# Fitting a helical minibinder to a YybH family protein

A phenylalanine at the end of a strand, just before the chain turns into a helix, marks the site on our target, a YybH family protein from an uncultured Shewanella species. A 66-residue minibinder lies across both strand and helix. Every structure and binding effect described here is computed, and none is measured.

Target sequence: MIKKIVGLCLFFFSFLTYAVPTDEILSVLEKQETAWNKGDITAYMEGYWHNEQLRFVSEGEFQFGWQNMLNAYQANDVDKSALGQLSFVVDEIKMLNNDAAVVTGNWSIIRTKDNPKGVFTLLMERKNDVWVITQDHSSSGKS

Starting binder: SEEEAKEVLKEAEELLKILKKNMKNPKAREMYNAIKFLLHFAKVHPENKEAIAEKLRKIIEEYEEQ

Backbone model:
């Protein structure tokens, strides 16, 4: 009787652990799309690790800091229509372990001036039971 | 003005060089990272140069007040 109960608990624990991470990771990116498309840059930034060691790599430069990124975006006018419509297409989610993943895909924006696009590689980590982007390596193509 | 913004961006570039020599100091590292991000953003988005220069001016003033 006791051995059956222990076996059942271990079985459920294993299934719950495997079922959760990729859906949560995708949800972070979907929330970022929604926030950007509403012009809500603060909500968009919630997908990123709120820490000074947050890393961005774009246009051949290392950049650091959650607050620094928010400040740079807030230096733009807050005209929601000027941001355009952001779309992500995820190509792969590679789980490194239960708390870390590499996510690759492409991004695109449709806006009045142009339609910029590019690719990304993200390191995502689970911190305090929340998945966040800790490193964002993005490139742009010319449209 | 655009000329004033260019002057601030140049001052920020020089301050970066000074701060880079002191990266073990946490406050210097924070300031270095903030300036570097804003200068990069000004390069990528030149239409925002004046707004970015205003944020940089505040950081430069903070450095000079220590």
């Amino acid at each position: 009787m006791i051995k059956k109960i222990v076996g059942l608990c271990l079985f459920f624990f294993s299934f719950l652990t495997y079922a959760v991470p990729t859906d949560e990771i995708l949800s972070v990116l979907e929330k970022q799309e929604t926030a950007w498309n509403k012009g809500d840059i603060t909500a968009y930034m919630e997908g990123y690790w709120h820490n000074e060691q947050l890393r961005f790599v774009s246009e051949g430069e290392f950049q650091f800091g959650w607050q620094n990124m928010l400040n740079a975006y807030q230096a733009n006018d807050v005209d929601k229509s000027a941001l355009g419509q952001l779309s992500f297409v995820v190509d792969e989610i590679k789980m490194l372990n239960n708390d870390a993943a590499v996510v690759t895909g492409n991004w695109s924006i449709i806006r009045t001036k142009d339609n910029p696009k590019g690719v990304f590689t993200l390191l995502m980590e689970r911190k305090n039971d929340v998945w966040v982007i800790t490193q964002d390596h993005s490139s742009s193509g010319k449209s | 003005s655009e000329e004033e913004a260019k002057e601030v961006l140049k001052e920020a570039e020089e301050l970066l060089k000074i701060l880079k020599k002191n990266m073990k100091n946490p406050k210097a590292r924070e300031m270095y990272n903030a300036i570097k991000f804003l200068l990069h953003f000004a390069k990528v988005h030149p239409e925002n140069k004046e707004a970015i220069a205003e944020k940089l001016r505040k950081i430069i003033e903070e450095y000079e007040e220590q």

Binder helix 2 places F37 against target F56, Q63, F64, N68, M69 and A72, with binder L38 and F41 resting on the target helix. Binder helix 3 meets target N71, A75 and N76. Each trial mutates the incumbent, the best binder so far, and is judged against it.

## The target's helix and strands

Trial 1 introduces V44→H, H45→D and N48→Y, which are predicted to lower binding. In the incumbent, N48 hydrogen-bonds to target N76, V44 grazes target E59, and H45 has no steady partner. The variant cannot be placed reliably, so the cause stays open.

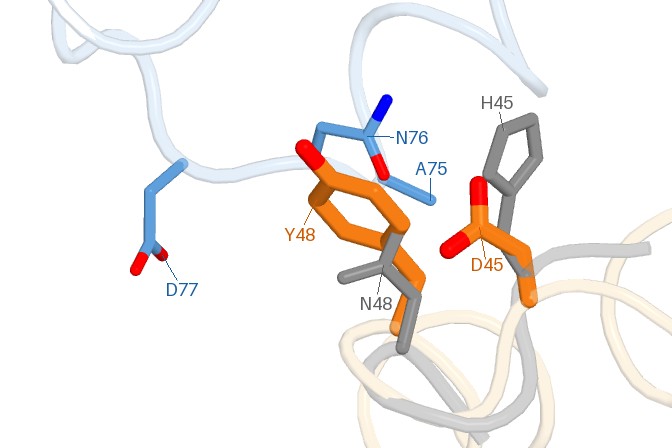
N48→Y and H45→D overlaid on the earlier pose near target A75, N76 and D77, with old side chains gray, new ones orange and target residues blue. The close-ups each come from a single predicted structure, whose polar contacts are dashed; the discussion ignores those that don't recur across predictions.

After K36→Y, H40→Y and N48→Y in trial 2, the binder is expected to bind more loosely. Binder K36 normally forms a salt bridge with target E61 and a hydrogen bond to the backbone of target F62, while binder H40 lies on target E59, E61 and Q63. No dependable pose emerges, but tyrosine cannot supply lysine's charge, which may contribute.

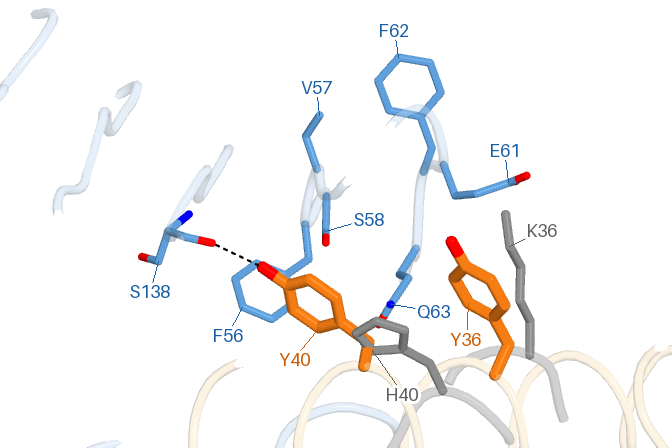
H40→Y and K36→Y beside target F56, E61, F62 and Q63.

Trial 3, with N33→Q, K43→R and K58→E, is classed as reducing predicted affinity. Of the original residues, only N33 has a steady contact, with target F64. The variant's placement is uncertain, and the contacts do not explain the loss.

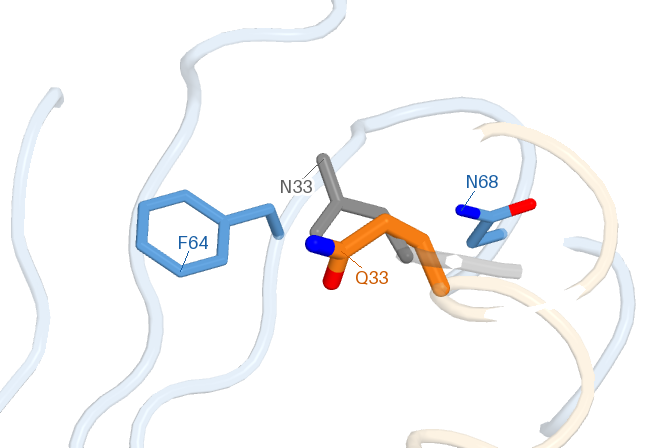
N33→Q near target F64 and N68.

In trial 4, H40→F, H45→D and N48→Y are highly beneficial for predicted binding, and the variant becomes the incumbent. Binder F40 keeps target E59 and Q63 and reaches target F56 and S58. Binder D45 gains a salt bridge with target R111, as does binder E47 with target K113. Binder Y48 lies against target Y73 and N76, trading the hydrogen bond to N76 for one to the backbone of Y73.

Trial 1 shares two of these mutations, which points toward F40, whose nonpolar ring plausibly suits target F56 better than histidine does. The two variants also differ at position 44, however, so F40 is not isolated.

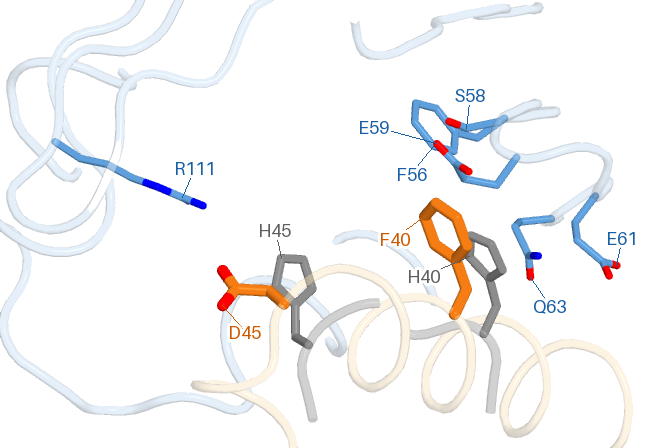
H40→F and H45→D with target F56, S58, E59, Q63 and R111.

## Along the strand edge

Trial 5's variant, K36→L, F41→N and V44→T, is predicted to perform far worse than the incumbent and has no trustworthy pose. Leucine cannot reproduce lysine's polar bonds to target E61 and F62, and asparagine removes the ring covering target A72 and Y73. Either loss could matter, whereas binder V44 has only a light contact to lose.

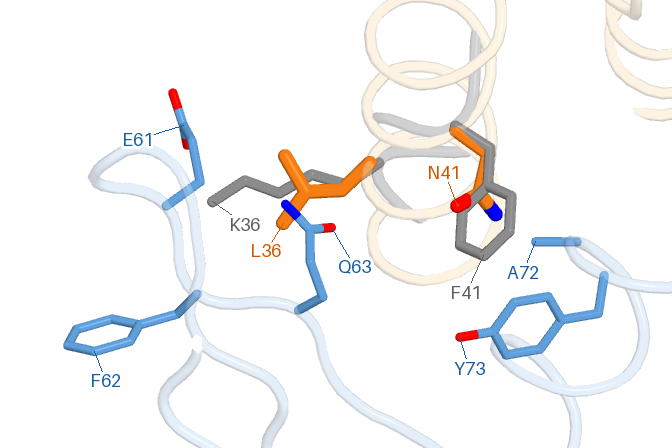
F41→N and K36→L overlaid on the earlier pose, with target E61, F62, A72 and Y73.

Introducing N33→F, K36→Y and A51→K in trial 6 sharply lowers predicted binding. Binder K36 is again lost, a ring replaces the amide beside target F64, and a long lysine replaces the methyl group touching target N76. Crowding is possible, though there is no reliable pose to confirm it.

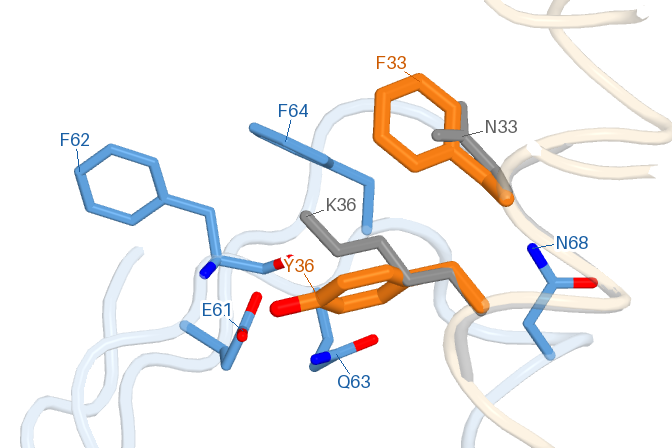
K36→Y and N33→F overlaid on the earlier pose, with target E61, F62 and F64.

After A34→Q, K36→D and E47→K in trial 7, the binder is expected to bind much more loosely. Its placement is unresolved, but both charge reversals could turn attraction into repulsion: binder D36 would face target E61, and binder K47 target K113. Glutamine also adds bulk where binder A34 brushes target N68.

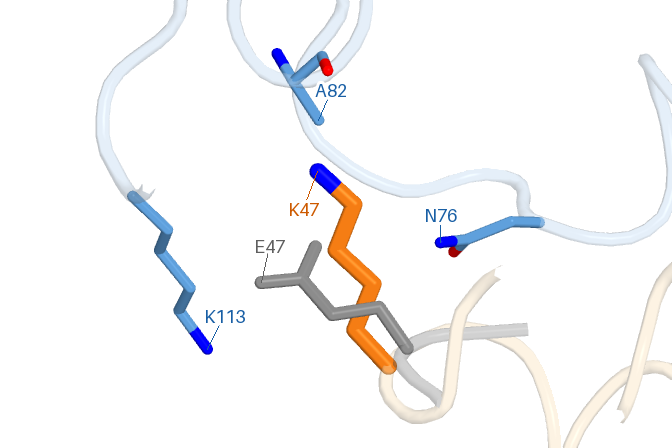
E47→K overlaid on the earlier pose, with target N76, A82 and K113.

## The rim of the interface

In trial 8, N33→Y, V44→H and A51→G benefit predicted binding, and all are carried forward. Binder Y33 offers target F64 a ring in place of an amide, and binder H44 meets target E59 more fully than valine does. Binder G51 gives up target N76 and only skims target A75.

Nearby, binder Y48 loses its hydrogen bond but spreads onto target A72 and A75, perhaps using room that glycine leaves. Binder K43 pairs with target E61, and binder E30 no longer sits close to the like-charged target E52. The credit belongs to the set.

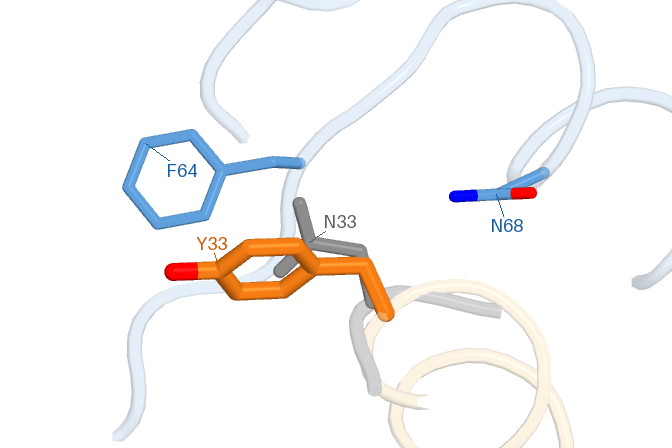
N33→Y beside target F64 and N68.

Trial 9, combining K43→G, D45→P and I52→V, is classed as strongly reducing predicted affinity. It removes the lysine paired with target E61, replaces an aspartate that now only grazes target R111, and shortens a side chain on target A75. No clear pose results. Glycine in a helix and proline in the following loop may disturb the binder's own shape.

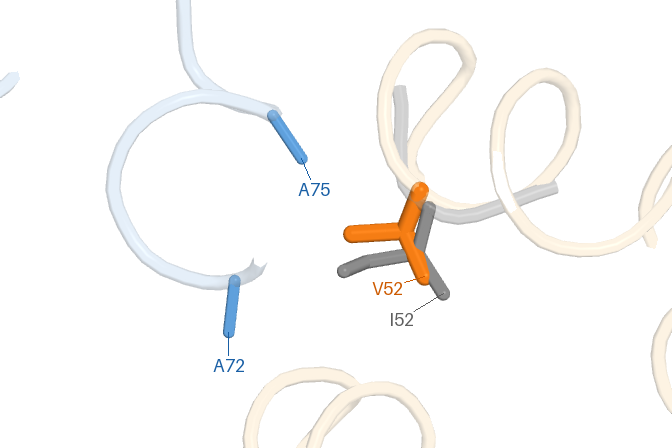
I52→V overlaid on the earlier pose, with target A72 and A75.

Trial 10's variant, Y33→N, Y48→L and G51→A, is predicted to perform worse than the incumbent. Binder Y48 spans target A72, Y73, A75 and N76, whereas leucine retains only N76. Binder A51 rests on target A75, but binder N33 hardly reaches target F64. Binder K43 also loses its salt bridge, and binder E30 again approaches target E52. Reduced aromatic coverage is a reasonable explanation.

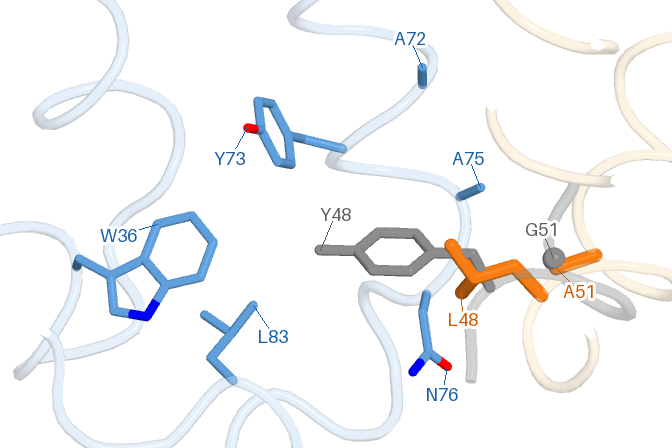
Y48→L and G51→A with target A72, Y73, A75 and N76.

Introducing E30→K, Y33→R and G51→A in trial 11 leaves predicted binding about the same, so the incumbent stays. Binder K30 forms a salt bridge with target E52, and binder R33 still lies on target F64. Binder A51 touches target A75 and N76, while binder Y48 and K55 lose target A72 and N71, respectively. Gains and losses may cancel, or each may be small.

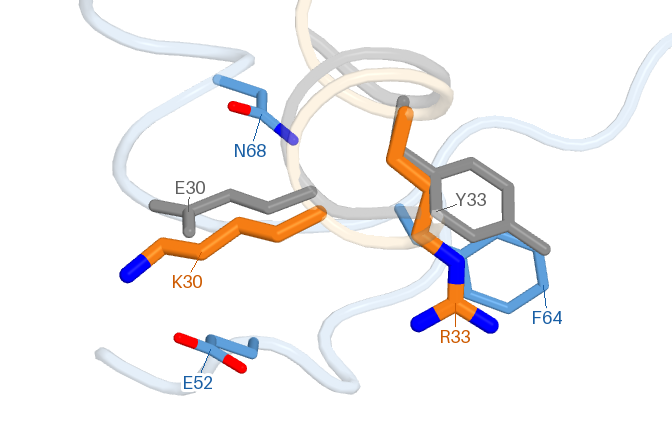
Y33→R and E30→K with target E52, F64 and N68.

After A34→N, Y48→L and G51→R in trial 12, the binder is expected to bind far more loosely, and its pose is uncertain. Leucine again replaces the ring on the target helix. Because the drop exceeds that of trial 10, the bulky arginine near target A75 or the asparagine near target N68 probably adds a penalty.

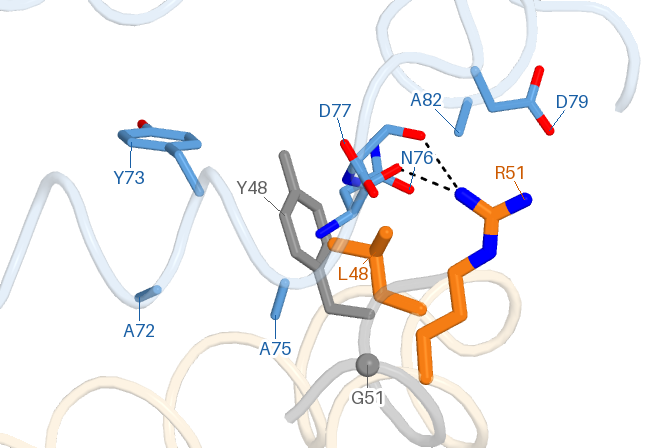
Y48→L and G51→R with target Y73, A75, N76 and D77.

## The center of helix 2

Trial 13, with A34→H, L38→E and F40→V, is classed as greatly reducing predicted affinity. Binder L38 ordinarily covers target A72, whose methyl group offers nothing to a charged glutamate. Valine is probably too short to span target F56, S58, E59, E61 and Q63 as binder F40 does. Without a credible pose, both explanations remain inferences.

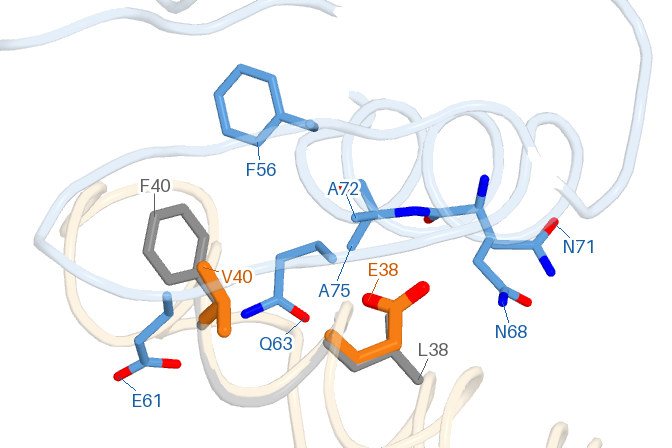
F40→V and L38→E overlaid on the earlier pose, with target F56, Q63, N68 and A72.

In trial 14, F37→S alone is very harmful to predicted binding. The ring touches target F56, Q63, F64, N68 and M69, while serine packs only against N68. Serine keeps the backbone hydrogen bond to target Q63 and adds one from its side chain, but binder F40 loses target F56. The extra hydrogen bond apparently cannot repay the loss of a well-enclosed hydrophobic ring.

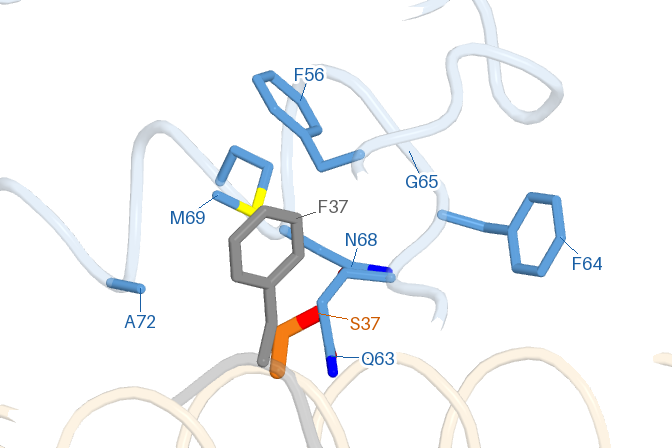
F37→S among target F56, Q63, F64, N68 and M69.

## Helix 3 against the target helix

Trial 15's variant, Y48→I, is predicted to perform worse than the incumbent. Like leucine, isoleucine keeps target N76 but misses target A72, Y73 and A75. This single mutation suggests that hydrophobicity is not enough here, and that the position benefits from tyrosine's reach and flat face.

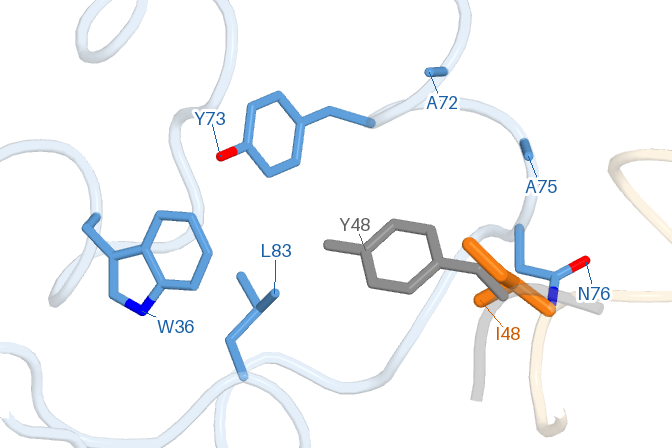
Y48→I with target A72, Y73, A75 and N76.

Introducing I52→V in trial 16 raises predicted binding, giving a new incumbent. Valine still rests on target A75, while binder K55 gains target Q74 and binder Y48 releases target A72. The smaller side chain may let the helices settle together, though the contacts do not clearly explain the gain. The same mutation appears in trial 9, showing how companions can mask a useful change.

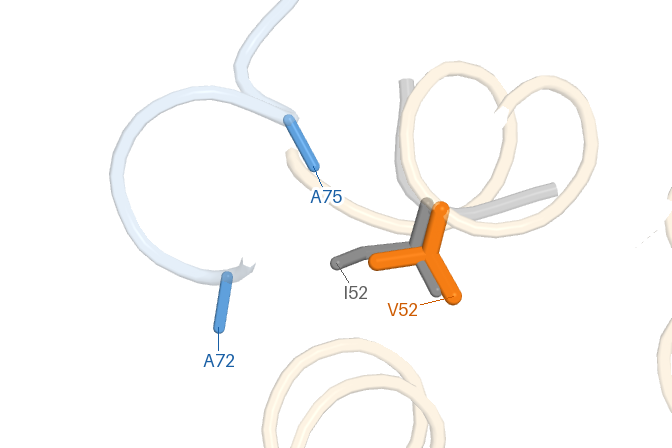
I52→V beside target A72 and A75.

In trial 17, F41→Y, E47→K and E54→R are strongly detrimental to predicted binding. Binder Y41 keeps target A72 and Y73 and adds a hydrogen bond to the latter. Binder R54 pairs with target D77, where glutamate has no steady partner. Binder K47, however, loses the salt bridge to target K113 and only brushes target N76 and V78. That reversal, or the cost of burying a hydroxyl at position 41, may outweigh the new bonds.

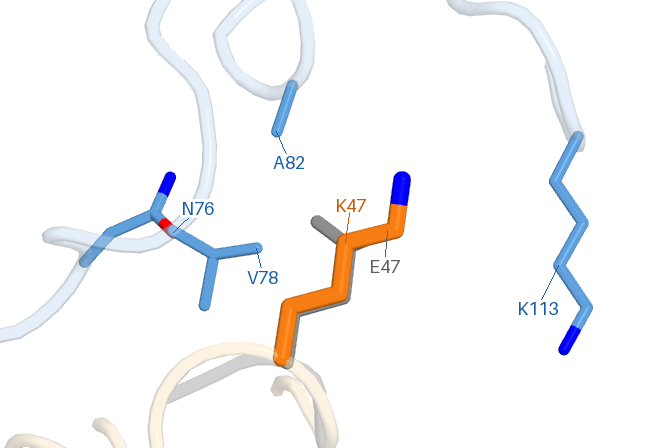
E47→K with target N76, V78, A82 and K113.

## The whole interface

The best design comes from trial 16 and is predicted to bind far better than the start, with a confidently modelled interface. It carries N33→Y, H40→F, V44→H, H45→D, N48→Y, A51→G and I52→V.

Final binder: SEEEAKEVLKEAEELLKILKKNMKNPKAREMYYAIKFLLFFAKHDPEYKEGVAEKLRKIIEEYEEQ

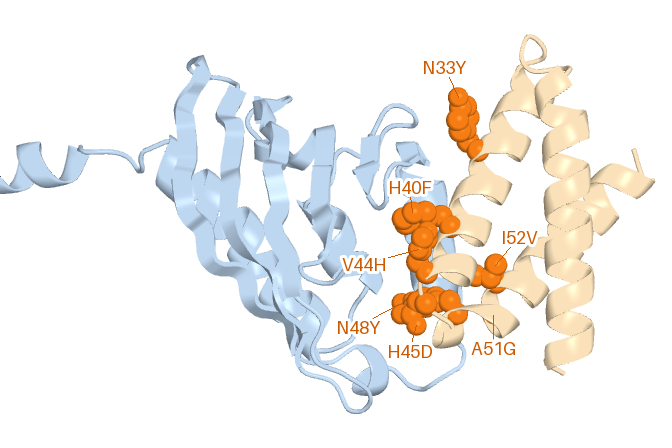
The final complex, with the target pale blue, the binder pale orange and side chains that differ from the start as orange spheres.

The predictions favor an aromatic core: binder F37 and F40 around target F56 and Q63, with binder F41 and Y48 on target Y73 and binder L38 on target A72. Single mutations support the rings at 37 and 48, while evidence for the rest comes from combinations. Near target A75, small side chains are favored, with valine at binder position 52 and glycine, or possibly alanine, at 51. At the rim, target F64 appears to accept tyrosine or arginine at binder position 33, and binder H44 rests on target E59.

The predictions also favor keeping binder K36 at the backbone of target F62 and binder E47 opposite target K113. Every variant replacing either fares worse, although neither is changed alone. The changes to avoid are shrinking the core rings, reversing those charges and, more tentatively, placing long side chains at 51, a charge at 38, or glycine and proline at 43 and 45.